# Designing a minibinder for a bacterial GTP-binding protein

The target is a bacterial GTP-binding protein, or possibly one domain of it: MSKYPDNIVFNYEDNEFDAYKKEYPTSTTSQKFSIDVIDKSLPHECIKHFETQIKELQQTYKKIKEEYEWTELIYKSDYRFKPDVGSIYHLYQKKDKTNFLSIIEPDSWNQNYIGSFRLLSFGKWKKV

The starting binder has 78 residues: GKLFEFEAKDENGETVKYAFWRVQQNGRTKYWLAAYDPEDGIWMSEESQSTAARAKIHLREVMGGSADYDEFAEIIDQ

Structure prediction before any mutation:
Amino acid sequence: MSKYPDNIVFNYEDNEFDAYKKEYPTSTTSQKFSIDVIDKSLPHECIKHFETQIKELQQTYKKIKEEYEWTELIYKSDYRFKPDVGSIYHLYQKKDKTNFLSIIEPDSWNQNYIGSFRLLSFGKWKKV
Amino acid sequence: GKLFEFEAKDENGETVKYAFWRVQQNGRTKYWLAAYDPEDGIWMSEESQSTAARAKIHLREVMGGSADYDEFAEIIDQ
């Protein structure tokens, strides 16, 4: 039984983004819009406006990165069921430092709890 | 929570520990029969069942006709 939702194809061999990859903004690329590079000759309220927009983009980028990292961590974990979209599952750490995913809530046993996650559309996981 | 534990033989004659759980997921009751993995010290997550009836069918299959089935089935229905 597949560990992935039905509508998701995951290709581990192309982790380097060879065929269809776009170069996404990194922290350095995001700095093209940083406060440090904005021309200080502009009106003060104009500068503040752009600074606010840059901060909003940075917050969005951080959210996306966190969801990606959690999603990757869950798909690397040990589980033998097909998760349902919209359902919450709980992630725990084994003694060997690998992880497993379970429907059992942390209050129901004495396992090393990491967090709880909801499976969303597109096969991504959101920490709840 | 965990409702009960028991042991049963697998197809190779090896004794396996099982635990039966009743949990809430998305406001729905789910039932989970899990086998204990002694190497990792955990109860492994497998497919849950959405009804008591399906869970009891799975339990009966695992127990292989054990006389204790009726007692456990009663606990599930409580």

Every structure and outcome here is a model's prediction, and none comes from experiment.

## The binder's second and fourth strands

Is this binder predicted to improve with V23M+M44S?

Result: It appears not; modelled binding worsens. Binder positions 23 and 44 lie on strands 2 and 4. Neither the starting design nor the mutant settles convincingly on the target, so no contacts can explain the decline. The starting design remains the parent sequence.

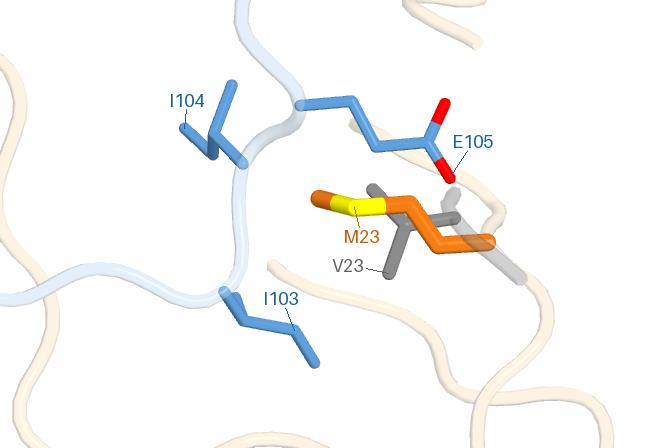
V23M near target Ile103, Ile104 and Glu105, with the old side chain gray, the new one orange and target residues blue. In every panel, a dashed line is a polar contact in that particular model; the text goes by what most predictions agree on, which may be fewer bonds.

Should E46L+F72A be considered a gain-of-binding variant?

Result: Yes, it gains a great deal of predicted binding and becomes the parent sequence. The binder now docks in a defined position, with Leu46 on strand 4 resting against target Arg80, while Ala72 in helix 2 makes no lasting target contact. Leucine can lie along arginine's hydrocarbon stem, but either change could be responsible for the gain.

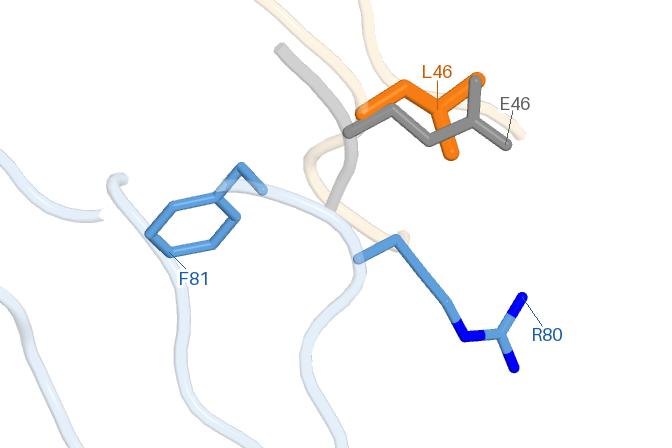
E46L beside target Arg80 and Phe81.

Does N26L+S45D help or harm modelled binding?

Result: It harms it badly, and the parent sequence stays. In a binder loop, Asn26 hydrogen-bonds to the backbone of target Val85, which leucine's side chain cannot do; Leu26 only grazes Gly86 and Arg118. On strand 4, Asp45 keeps serine's hydrogen bonds to target Ser102 and the Ile103 backbone, but brings a charge against Phe81. Either the lost bond or that charge may be costly.

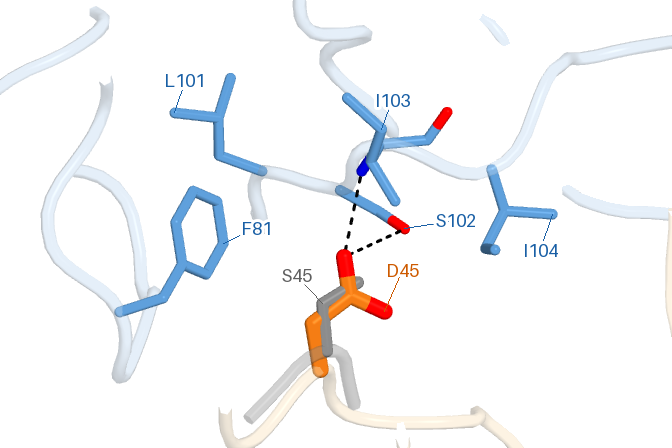
S45D with target Phe81, Ser102, Ile103 and their neighbours.

Is W43P+S45P expected to weaken the interaction?

Result: No, the modelled interaction tightens, and both strand 4 prolines join the parent sequence. Pro43 meets target Trp109, as the tryptophan does. Pro45 trades serine's hydrogen bonds for a fit against target Phe81, Ser102 and Ile103. Binder Asp37 also gains a salt bridge to Arg80, while Ile42 and Met44 reach target Trp109 and Phe100 respectively. Compact, nonpolar rings plausibly suit this largely hydrophobic surface, though their contributions cannot be separated.

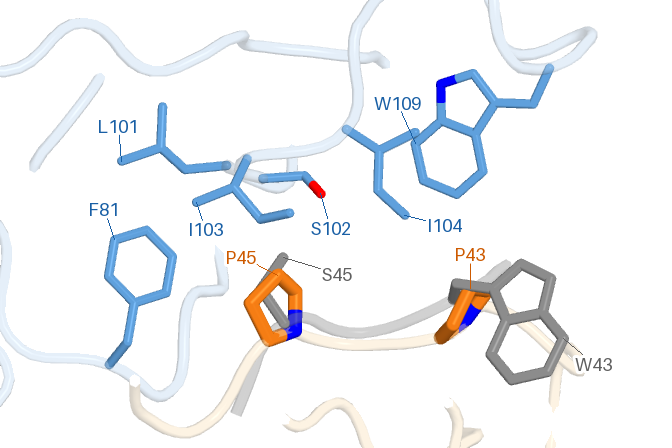
W43P+S45P with target Phe81, Ser102, Ile103, Ile104 and Trp109.

## Around binder positions 42 and 43

Does the model find the binder improved by I42V?

Result: It appears not; predicted binding falls sharply, so isoleucine stays. Ile42, on strand 4, spans target Lys94, Phe100 and Trp109. Valine, one carbon smaller, keeps the two aromatic contacts but no longer reaches Lys94. Binder Asp37 and Asp40 make new contacts with that lysine without rescuing the mutant, which suggests that filling this site matters.

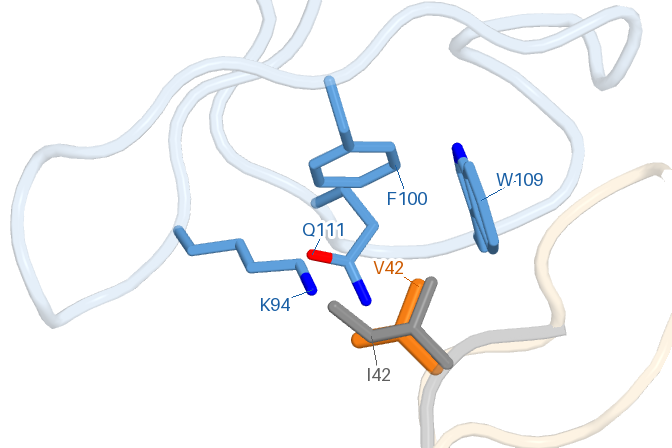
I42V among target Lys94, Phe100, Trp109 and Gln111.

Does W21M+P43W count as a gain-of-binding variant?

Result: No, it loses predicted binding and is set aside. On strand 2, Met21 preserves tryptophan's contact with target Ile104. The restored Trp43 only brushes target Ser102, Ile104 and Trp109, whereas Pro43 sits against Trp109, and binder Ile42 loses both Lys94 and Trp109. The bulky ring may disturb its neighbour's seating, although Met21 could share the blame.

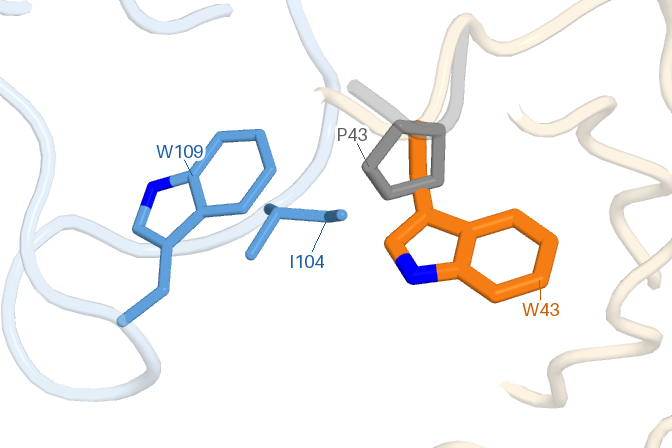
P43W beside target Ile104 and Trp109.

Put plainly, is I42S+L46Q predicted to help or harm?

Result: It does severe harm in the model, and the parent sequence stands. Ser42 retains target Lys94 but loses Phe100 and Trp109, while Gln46, like leucine, hardly meets Arg80 and Phe81. The binder shifts, breaking its salt bridges from Asp37 to Arg80 and from Asp40 to Lys94. As with valine, an underfilled site at position 42 is the likely problem.

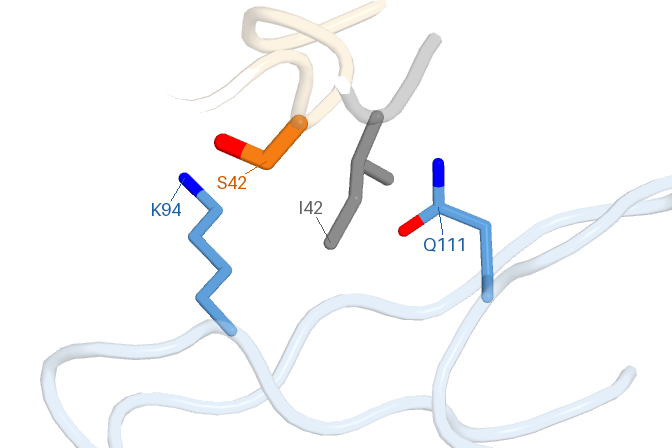
I42S near target Lys94 and Gln111, with the old binder laid onto the new pose.

Does V23Y+I42Y weaken the computed interaction?

Result: Yes, it weakens it greatly, and neither change is kept. In the parent sequence, Val23 skims target Ile103 and Ile42 nestles among Lys94, Phe100 and Trp109. With two tyrosines, the model finds no reliable docking position. The rings may be too bulky, but no contacts are available to test that idea.

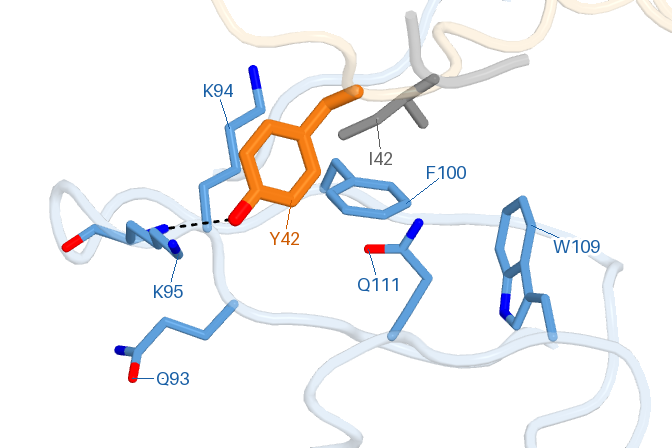
I42Y with target Lys94, Phe100, Trp109 and nearby residues.

## Facing the target's Ile103 and Arg80

Is the binder expected to be improved by W21Y?

Result: It appears so; predicted binding strengthens, and Tyr21 enters the parent sequence. Trp21 on strand 2 lies against target Ile104 alone, whereas tyrosine covers both Ile103 and Ile104. This change is made by itself, so it earns the credit, probably because the smaller ring fits better across the two aliphatic side chains.

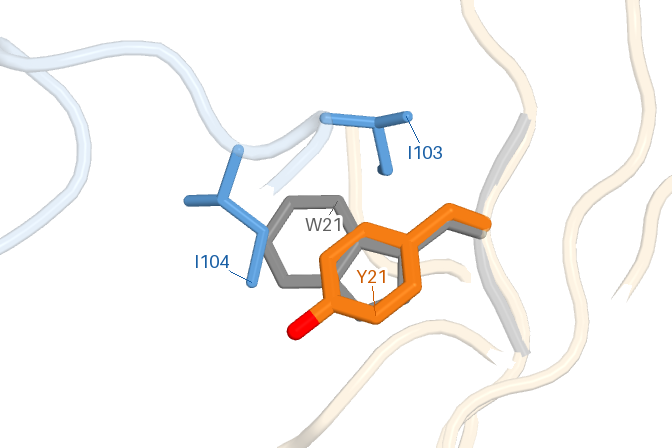
W21Y beside target Ile103 and Ile104.

Should V23I+P45V be classed as gaining binding?

Result: No, it loses binding in the model and is dropped. Ile23 makes fuller contact with target Ile103 than valine does, but binder Tyr21 loses its hold on that residue. Val45 keeps target Phe81 and Ile103 and exchanges Ser102 for Ile104. Binder Asn26 also loses hydrogen bonds to Ser87 and Arg118. The added contacts may simply displace better ones.

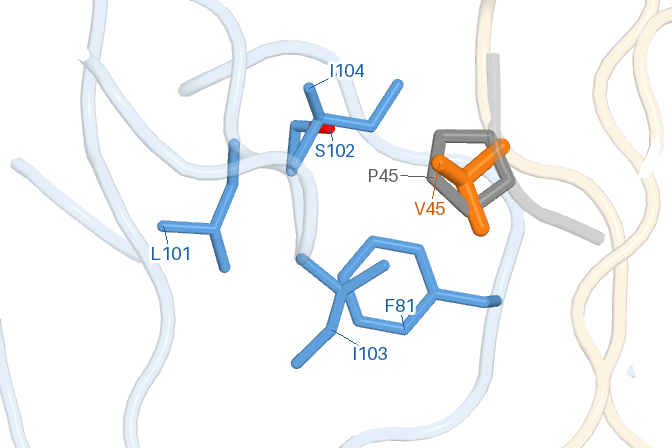
P45V with target Phe81, Ser102, Ile103 and Ile104.

Does L46G help or harm the binder's predicted binding?

Result: It harms it, so Leu46 stays. Leucine and glycine alike make only glancing contact with target Arg80 and Phe81, so direct packing explains little. Glycine is flexible and may loosen strand 4. Further off, binder Asn26 loses its hydrogen bonds to target Gly86, Ser87 and Arg118.

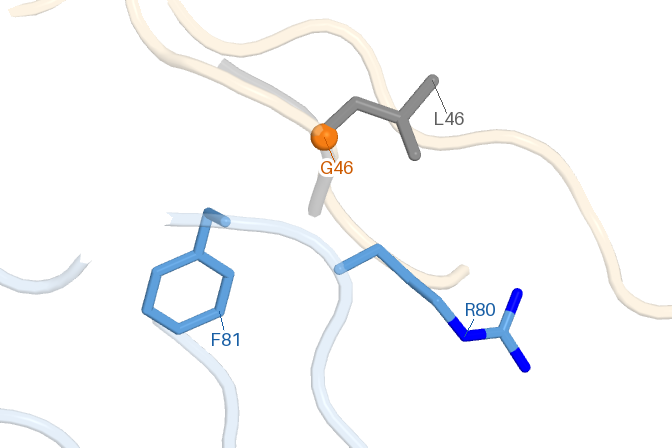
L46G near target Arg80 and Phe81.

Is the modelled interaction weakened by L46E+S48A?

Result: Yes, it weakens, and the parent sequence is retained. Glu46 stays at the fringe of target Arg80 and Phe81, forming no salt bridge despite its negative charge. Position 48, also on strand 4, has no steady target contact as serine or alanine. Binder Asn26 again loses its three hydrogen bonds, but the changed residues' own contacts do not explain the decline.

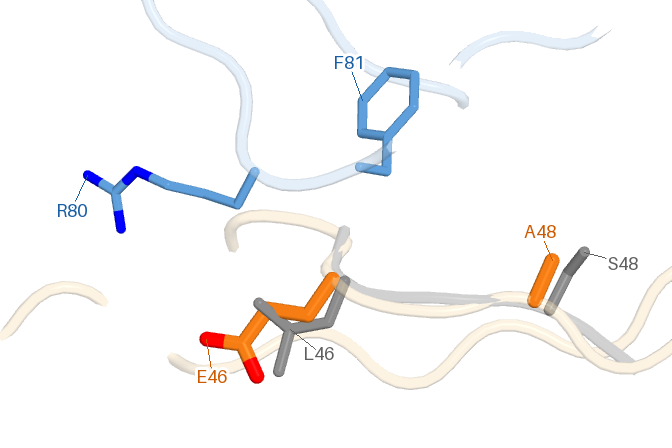
L46E+S48A with target Arg80 and Phe81.

## The binder's strands, first helix and loop at Asp40

Is this binder predicted to improve with Q24R+M63K?

Result: It appears not; modelled binding is about the same, and the changes are not kept. Position 24 on strand 2 and position 63 in helix 1 make no persistent target contact before or after gaining positive charges. Binder Asn26 loses the same three hydrogen bonds here at no clear cost, so their loss is a doubtful explanation for the earlier declines.

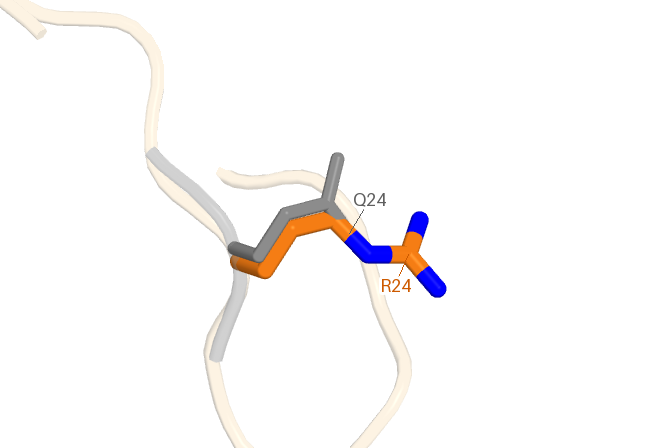
Q24R, with no target residue close enough to be drawn.

Should Q49F+E61Q be considered a gain-of-binding variant?

Result: No, the predicted effect is neutral, and the parent sequence stays. Neither position 49 on strand 4 nor position 61 in helix 1 engages the target steadily in either design. The new aromatic ring apparently finds nothing on the target to rest against.

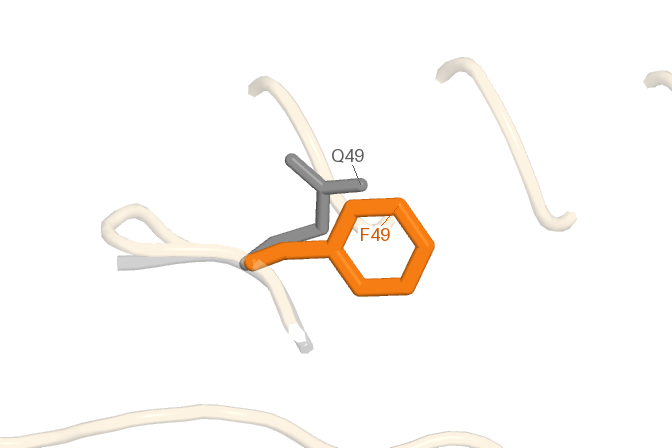
Q49F, with no target residue near enough to be shown.

Is D40Y+M44D a help or a harm to computed binding?

Result: It is a serious harm in the model, and both changes are discarded. Tyr40 gives up the salt bridge between the binder's loop and target Lys94. Asp44 forms a salt bridge with target Arg80, but sacrifices methionine's packing against Asp78, Arg80 and Phe100, and binder Asp37 loses its own bridge to Arg80. One new charge pair seems poor compensation.

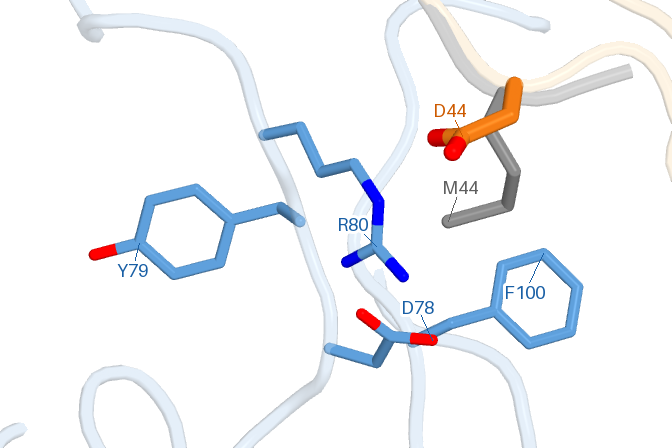
M44D among target Asp78, Tyr79, Arg80 and Phe100.

Does V23Y+D40E weaken the predicted interaction?

Result: Yes, it weakens it markedly, so the parent sequence stands. Tyr23 presses on target Ile103, which valine only skims. Glu40 keeps aspartate's charge but is longer, and lies near the like-charged target Asp96 instead of pairing with Lys94. Binder Ile42 also loses Lys94, and Asp37 loses Arg80. A misplaced charge is a plausible cause, though the tyrosine may contribute.

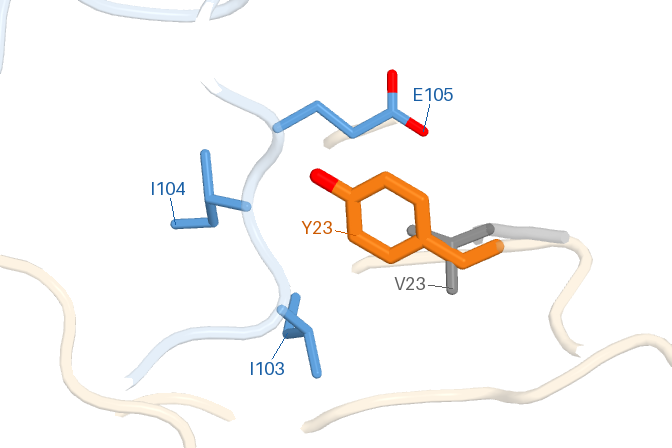
V23Y near target Ile103, Ile104 and Glu105.

## The side facing the target's Phe81

Does the model find the binder improved by L46E+E47S?

Result: It appears not; predicted binding hardly moves, and the changes are left behind. Glu46 grazes target Arg80 and Phe81 as leucine does, and position 47 has no stable target contact either way. Glutamate at 46 is thus tolerated in this pairing, which cautions against blaming it alone in L46E+S48A or crediting leucine alone in E46L+F72A.

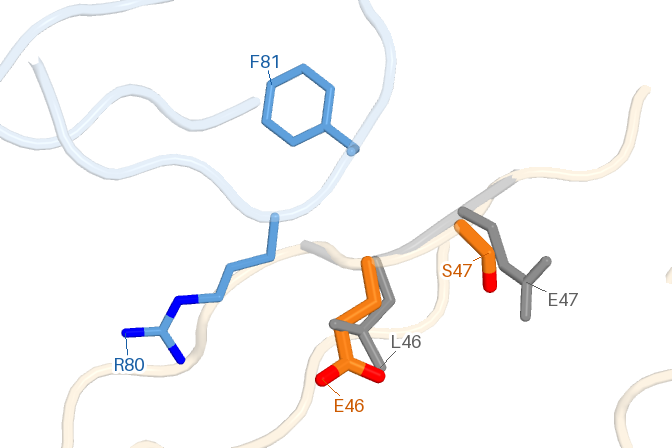
L46E+E47S with target Arg80 and Phe81.

Does L46Y count as a gain-of-binding variant?

Result: No, modelled binding is essentially unchanged, and leucine is kept. Tyrosine lies more fully against target Arg80, a common partner for aromatic rings. Meanwhile binder Pro45 loses Phe81 and Asn26 loses its bond to Arg118, so gains and losses may cancel.

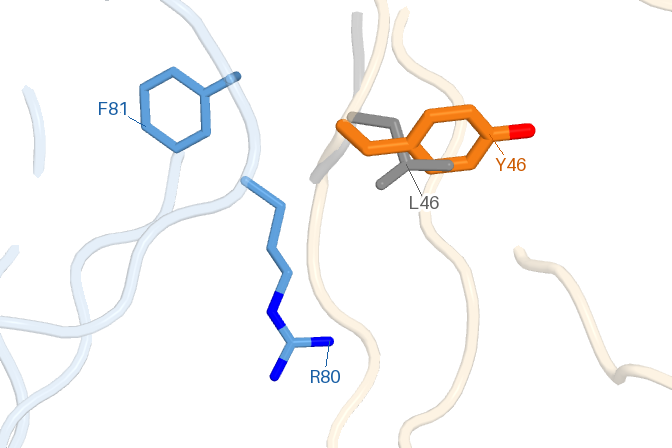
L46Y beside target Arg80 and Phe81.

Put plainly, is W32I predicted to help or harm?

Result: It harms modelled binding severely, so tryptophan stays. From strand 3, Trp32 spans target Phe81, Tyr89 and Ile103, while isoleucine reaches only Ile103. Binder Lys30 also loses its salt bridge to target Asp84, and Tyr21 loses Ile103. Being hydrophobic seems insufficient here; the broad ring probably ties this patch together.

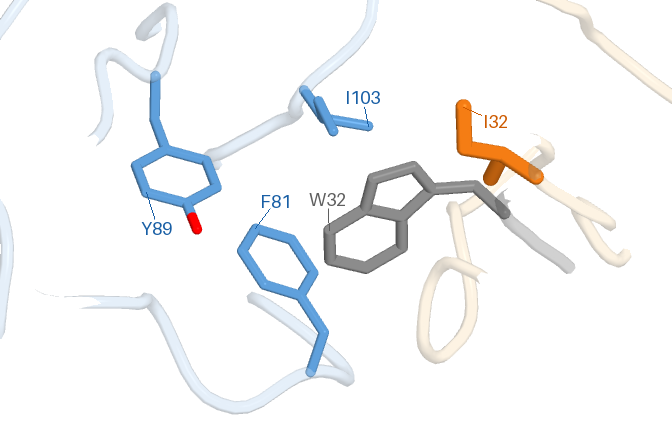
W32I with target Phe81, Tyr89 and Ile103.

## What this target wants from a binder

The best design carries W21Y+W43P+S45P+E46L+F72A and is predicted to bind far better than the start, with a confidently modelled interface: GKLFEFEAKDENGETVKYAFYRVQQNGRTKYWLAAYDPEDGIPMPLESQSTAARAKIHLREVMGGSADYDEAAEIIDQ

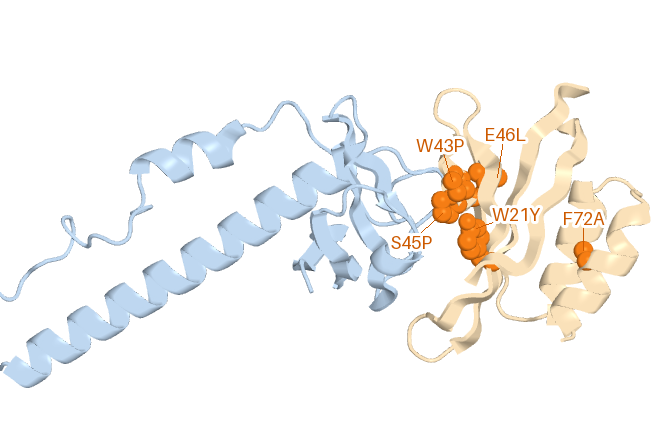
The final complex, with the target pale blue, the binder pale orange and side chains that differ from the start shown as orange spheres.

The predictions favor closely fitted aromatic and nonpolar side chains. Single changes give the clearest support: binder Trp32 across target Phe81, Tyr89 and Ile103; Ile42 among Lys94, Phe100 and Trp109; and Tyr21 over Ile103 and Ile104. Paired changes also favor Pro43 against target Ile104 and Trp109, Met44 against Asp78, Arg80 and Phe100, and Pro45 against Phe81, Ser102 and Ile103.

Around this core, the favored design pairs binder Lys30, Asp37 and Asp40 with target Asp84, Arg80 and Lys94 respectively. Binder Asn26 hydrogen-bonds to target Gly86, Ser87 and Arg118, though those bonds appear dispensable. Position 46 accepts leucine or tyrosine, and the changes tried at 24, 47, 49, 61 and 63 make little difference.

The predictions argue against shrinking Trp32 or Ile42 and against glycine at 46. Less certainly, because these changes come in pairs, they disfavor enlarging Val23, putting aspartate at 44 or 45, and replacing Asp40, even with glutamate.